# Fitting a minibinder to a Solimonas roadblock/LC7 domain

A surface rich in alanine, methionine and leucine offers plenty of nonpolar area but few polar groups to fix a partner's position. That is the problem posed by this site on a roadblock/LC7 domain-containing protein from Solimonas. Its greasy helical face is bordered by lysine, arginine and glutamate, and by a loop carrying aspartates and a phenylalanine. A binder has to match both the shape of the middle and the charges at the edges.

The target sequence, possibly one domain of a larger protein: MNAESLRQWALRHALPHLSQMRNDVPGLRGAVLASDDGFALAAAIDDTAPTAKLAAMAGAMYGLCAATAREAGLDGCRDIIVDGDSGKVVVMSIPDGGVHHLVLLVLVDAQSAFGHLLLQCRKCCVAIGEELGQYARAA

The starting minibinder, 85 residues long: MKYEELLKKLEEQIERLSKNPEVDPANIFILYGAKVALGEALGEYPEDKEKAKRVARFGLIYFKKELPDEELLSVIKAFLEELES

All structures and outcomes here are computed, and none comes from an experiment.

At the outset, binder helix 2 lies across the target's nonpolar face, from Ala56 to Leu64. Helix 3 meets the target loop running from Asp36 to Phe39, and acidic binder residues pair with the target's Lys53 and Arg70. Each step is compared with the parent sequence, meaning the best design so far.

## Helix 3 and the acidic loop

The first step is Tyr62Leu, on binder helix 3, where the tyrosine rests against target Ala56. The substitution is predicted to weaken binding, and the parent sequence stays. The variant has no reliable docked arrangement, so its contacts cannot be read. A shorter, branched side chain may cover this patch less well than a flat ring.

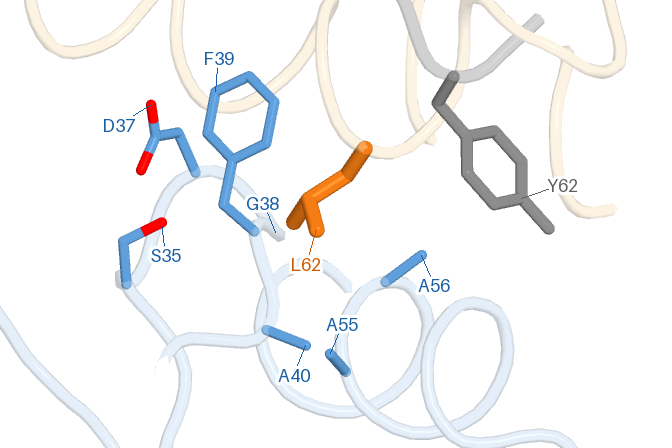
Tyr62Leu, laid onto the earlier design's pose near target Asp37, Phe39 and Ala56, with the old side chain gray, the new one orange and target residues blue. These views use one predicted model apiece and draw its polar contacts as dashes; the text counts only contacts that most of the models share.

Next comes Arg54Lys. The binder's arginine forms salt bridges with target Asp36 and Asp37 and also packs against Asp37. Although the charge is preserved, the lysine is predicted to weaken binding and is not kept. Its pose is uncertain. Arginine's broad guanidinium group can donate hydrogen bonds in several directions, which may suit neighboring carboxylates better than lysine's compact amine.

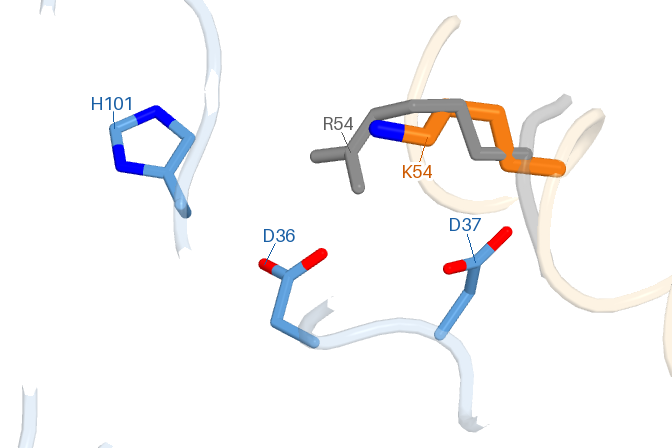
Arg54Lys beside target Asp36, Asp37 and His101.

Ile61Val and Tyr62Trp arrive together. Binder Ile61 lies against target Phe39, and Tyr62 against Ala56. The pair is predicted to strengthen binding, and both substitutions enter the parent sequence. Valine still reaches Phe39, while tryptophan spreads over Ala52, Lys53 and Ala56. Small alanines and the hydrocarbon stem of a lysine make a plausible bed for a wide indole ring, though this step cannot divide the credit.

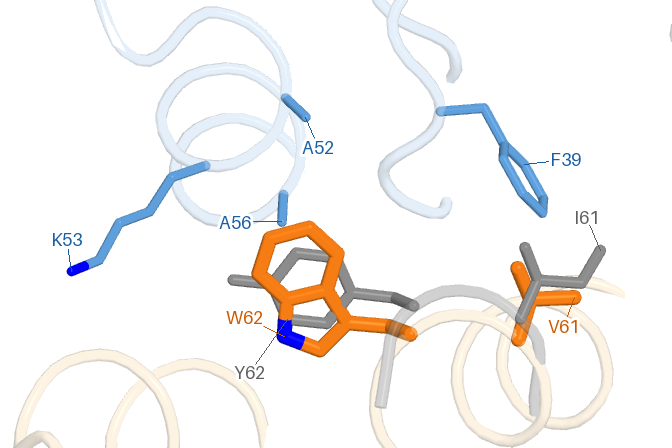
Tyr62Trp and Ile61Val with target Phe39, Ala52, Lys53 and Ala56.

## The Arg70 edge and the loop opposite

The following step combines Glu40Leu with Phe58Leu. Glu40, on binder helix 2, forms a salt bridge with target Arg70. Phe58, on helix 3, sits between the target's loop and helix, touching Asp37, Gly38, Phe39 and Ala56. This combination is predicted to weaken binding greatly and is discarded. No convincing complex emerges. Losing the charge pair, losing the ring, or both could be responsible.

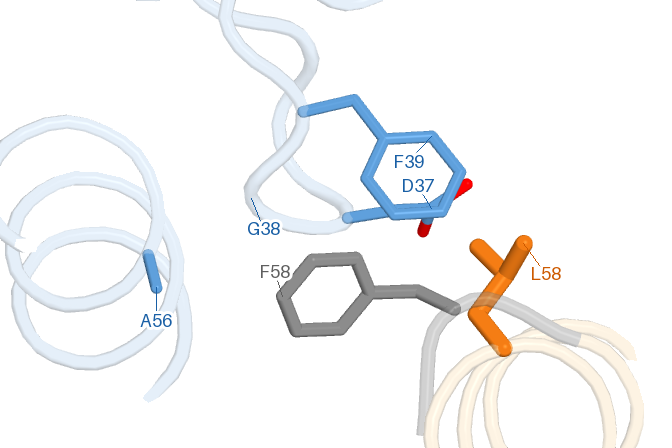
Phe58Leu among target Asp37, Gly38, Phe39 and Ala56.

Tyr32Glu and Glu40Gln both change helix 2. The binder's Tyr32 only grazes target Leu64, while Glu40 has its salt bridge to Arg70. Together they are predicted to strengthen binding, so both are carried forward. Glu32 remains marginal to Leu64, Gln40 just brushes Ala67 and Arg70, and binder Val55 loses its packing on Asp37. These contacts do not explain the gain, but the Glu40 salt bridge appears dispensable in this setting.

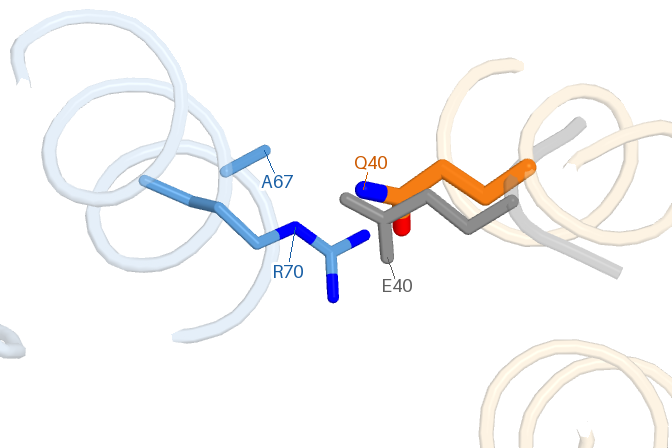
Glu40Gln next to target Ala67 and Arg70.

Back on helix 3, Arg54Ala shortens a side chain that now pairs with target Asp36 and packs on Asp37. Alanine is predicted to weaken binding severely, leaving the parent sequence unchanged. The binder has no dependable placement, presumably because a methyl group supplies neither the charge nor the reach to engage the aspartates.

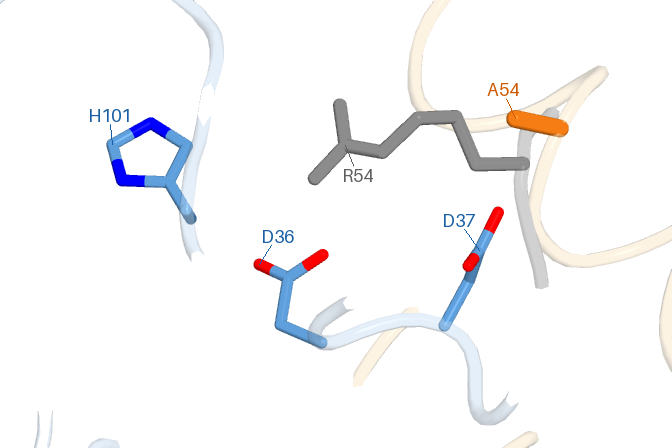
Arg54Ala near target Asp36, Asp37 and His101.

## The methionine patch and the neighboring loop

Phe29Leu alters the middle of helix 2, where the binder's ring touches target Met57, Ala60, Met61 and Leu64. This substitution is predicted to strengthen binding and joins the parent sequence. Leucine packs against just the methionines, and binder Val55 regains its contact with Asp37. The smaller side chain may let the helices settle more comfortably, a reminder that touching more residues need not mean fitting better.

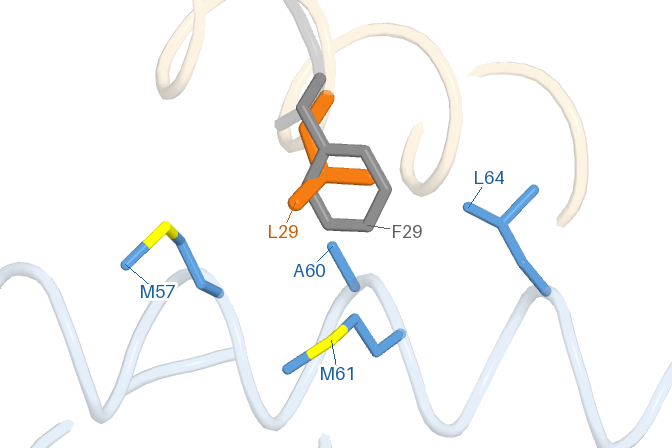
Phe29Leu facing target Met57, Ala60, Met61 and Leu64.

Ala26Ser is then paired with Phe58Met. Binder Ala26 nestles against target Lys53 and Met57, and Phe58 spans Asp37 to Phe39 and Ala56. The two are predicted to weaken binding sharply, and neither is retained. With no trustworthy pose, the cause remains open. Serine may bring a hydroxyl into a tight nonpolar contact, while flexible methionine may be a poor stand-in for a rigid ring.

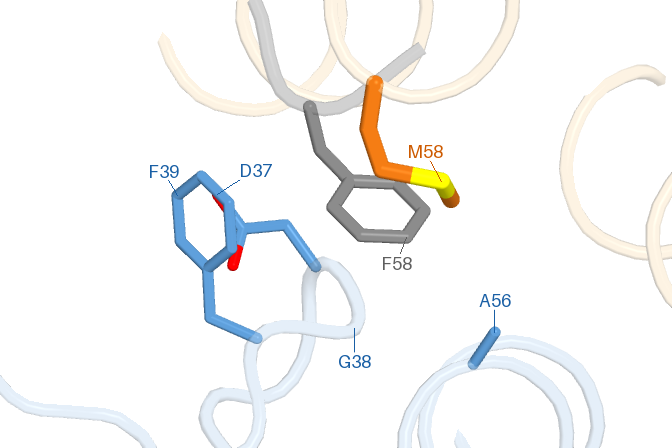
Phe58Met with target Asp37, Gly38, Phe39 and Ala56.

Arg54Ile puts a branched hydrocarbon where the binder's arginine meets target Asp36 and Asp37. The change is predicted to weaken binding by a wide margin and is dropped. The complex is again poorly defined. Nonpolar bulk seems no replacement for a group that can pair with carboxylates.

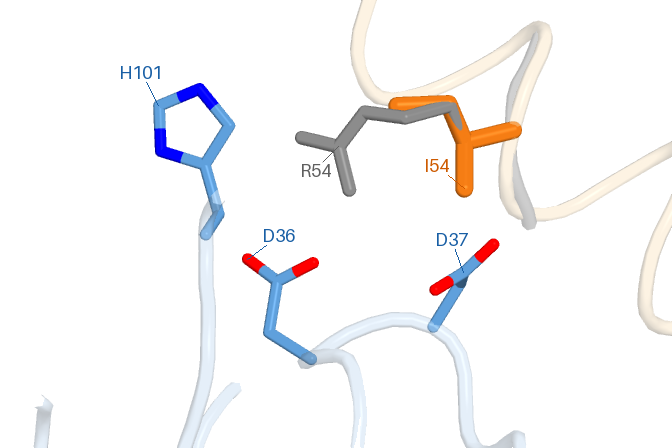
Arg54Ile, laid onto the earlier design's pose, by target Asp36, Asp37 and His101.

Leu29Met and Gln40Arg make up the next step. Binder Leu29 contacts target Met57 and Met61, and Gln40 lightly touches Ala67 and Arg70. These substitutions are predicted to weaken binding substantially, so the parent sequence stands. Met29 keeps the same partners, while Arg40 packs on Ala67 and brings its positive charge close to Arg70. Elsewhere, binder Lys51 gains packing on Asp36 and Val55 loses it on Asp37. Repulsion between the arginines is a likely contributor, although the methionine cannot be cleared.

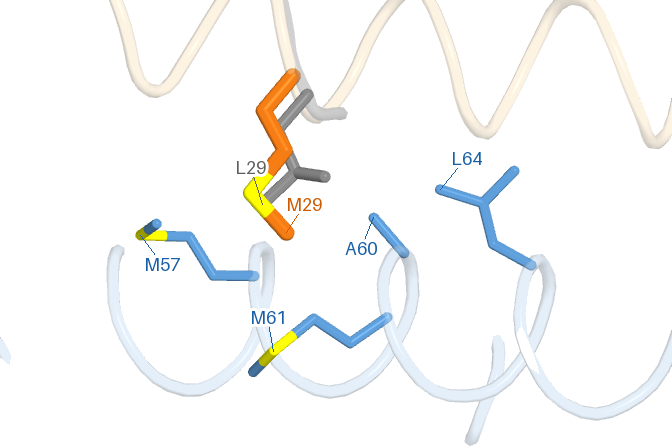
Leu29Met against target Met57, Ala60, Met61 and Leu64.

## Along helix 3

Trp62Tyr restores the starting residue at a position where the binder's indole covers target Ala52, Lys53 and Ala56. The reversal is predicted to weaken binding markedly, and tryptophan stays. Tyrosine reaches only Ala56. Because Val61 is untouched, this step isolates the value of tryptophan. With the earlier leucine result, it suggests that this patch rewards broad aromatic coverage.

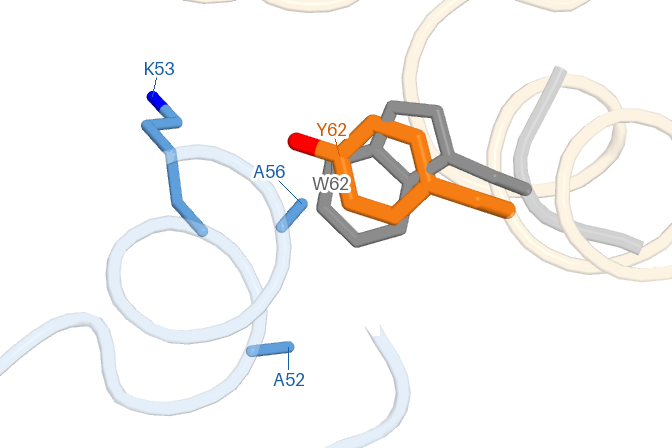
Trp62Tyr over target Ala52, Lys53 and Ala56.

Asp48Tyr and Arg54Asp change residues that form salt bridges: binder Asp48 pairs with target Arg70, and binder Arg54 with Asp36. The variant is predicted to weaken binding drastically and is set aside. It yields no credible pose. An aspartate at position 54 would be expected to repel the acidic loop, and tyrosine gives up the charge facing Arg70, but their effects cannot be separated.

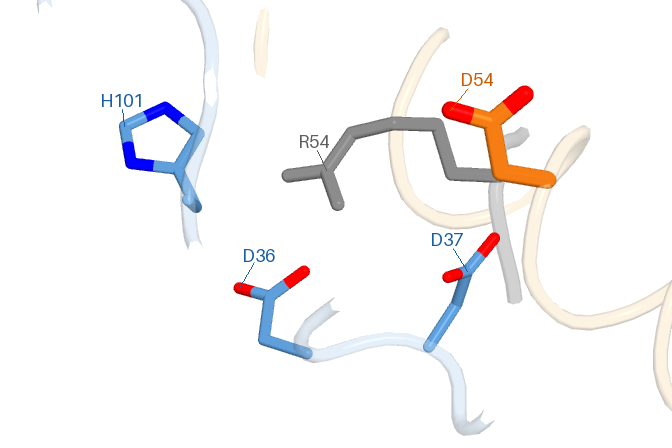
Arg54Asp alongside target Asp36, Asp37 and His101.

Asp48Gly with Arg54Ala removes those same links to target Arg70 and Asp36, this time using very small residues. This pair, too, is predicted to weaken binding greatly and is not adopted. Its docking is unresolved. Glycine might loosen helix 3, but Arg54Ala already carried a large penalty alone, so little can be concluded about Asp48.

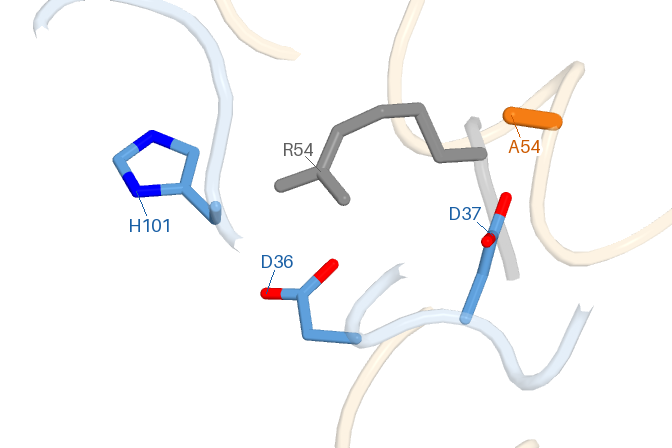
Arg54Ala in the neighborhood of target Asp36, Asp37 and His101.

Val55Glu introduces an acid where the binder's valine leans on target Asp37. On its own it is predicted to weaken binding considerably, and valine is retained. The glutamate hardly reaches Asp37, and binder Val61 loses contact with Phe39. Arg54 gains a salt bridge to Asp37, evidently without compensating. A negative charge beside the acidic loop, in place of a compact packing residue, probably accounts for the loss.

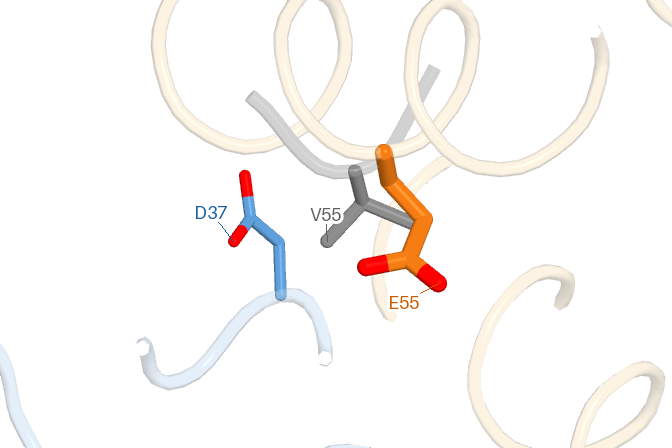
Val55Glu beside target Asp37.

Arg54Ala then returns by itself, taking away the binder's salt bridge to target Asp36 and its packing on Asp37. Once more it is predicted to weaken binding severely and is left out. No reliable pose appears, so the apparent need for arginine persists with leucine at position 29.

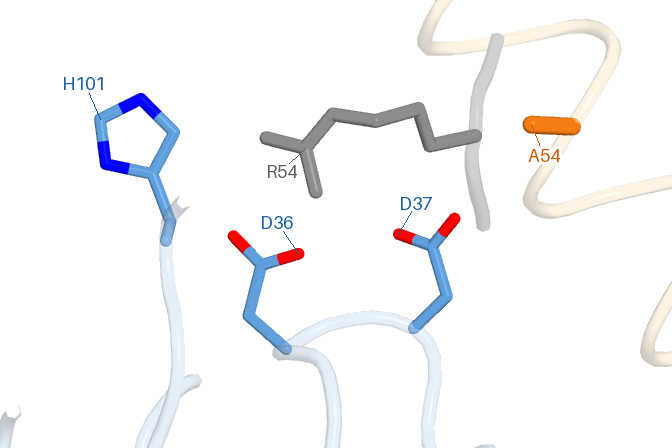
Arg54Ala shown with target Asp36, Asp37 and His101.

## Helix 2 and the margins of the site

Ala34Met enlarges a residue on binder helix 2 that has no consistent contact with the target. The substitution is predicted to strengthen binding and becomes part of the parent sequence. Methionine makes no steady contact either, but its surroundings change. Binder Gln40 now hydrogen bonds to target Arg70 and binder Tyr45 to target Glu71, although binder Glu44 also approaches the like-charged Glu71. Meanwhile, binder Ile30 loses its contact with Met57, and Lys51 its salt bridge with Asp36. The benefit is probably indirect, perhaps through altered packing within the binder.

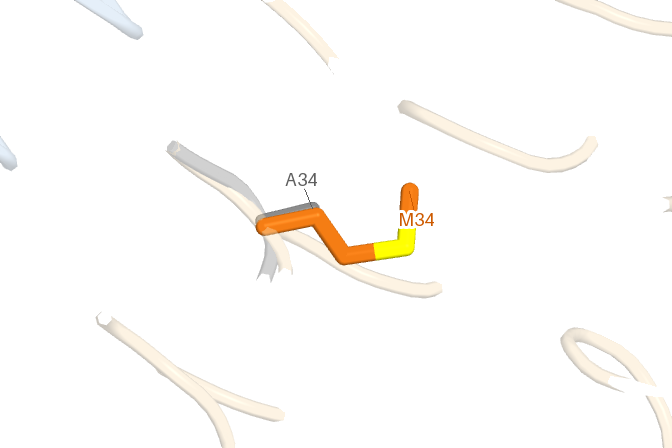
Ala34Met, with no target residue close enough to be drawn.

Gln40Ser is combined with Phe58Arg. Binder Gln40 now packs on target Ala67 as well as hydrogen bonding to Arg70, and Phe58 still touches Asp37, Gly38, Phe39 and Ala56. This step is predicted to weaken binding strongly, and the parent sequence is kept. Serine scarcely reaches Arg70. Arg58 lies along the loop and hydrogen bonds to the Gly38 backbone, but it misses Ala56, and binder Val61 parts from Phe39. Lost contacts at either position could outweigh the new hydrogen bond.

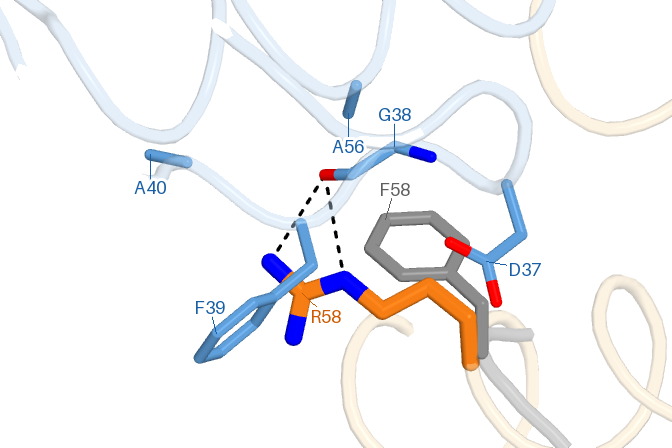
Phe58Arg amid target Asp37, Gly38, Phe39 and Ala56.

## What this surface asks of a binder

The best design overall carries Phe29Leu, Tyr32Glu, Ala34Met, Glu40Gln, Ile61Val and Tyr62Trp. It is predicted to bind far more strongly than the starting design, and its interface is modelled with confidence.

Its sequence: MKYEELLKKLEEQIERLSKNPEVDPANILILEGMKVALGQALGEYPEDKEKAKRVARFGLVWFKKELPDEELLSVIKAFLEELES

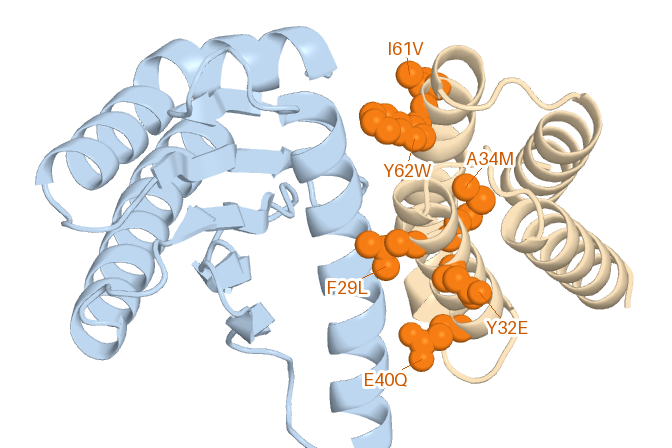
The whole final complex, with the target pale blue, the binder pale orange and the side chains that differ from the start as orange spheres.

The predictions most clearly favor arginine at binder position 54, facing target Asp36 and Asp37, and tryptophan at 62, covering Ala52, Lys53 and Ala56. They also favor a compact nonpolar residue at 55, leucine over phenylalanine at 29 against the target's methionines, and methionine over alanine at 34, outside the direct interface.

Other preferences are less certain because they rest on paired substitutions. Every variant lacking Phe58 fares much worse, suggesting that a ring belongs between the target's loop and Ala56. Neutral, polar glutamine appears to suit position 40, and small nonpolar residues suit 26 and 61. In the final model, binder Asp24 and Asp48 pair with target Lys53 and Arg70, Ile30 and Val36 pack on Ala56 and Leu64, and Tyr45 hydrogen bonds to Glu71, though none of these binder residues is changed alone.

The predictions argue against placing acids beside the target's aspartate loop, shrinking the ring at 62, or replacing Arg54, even with lysine. More tentatively, they also disfavor a positive charge next to target Arg70.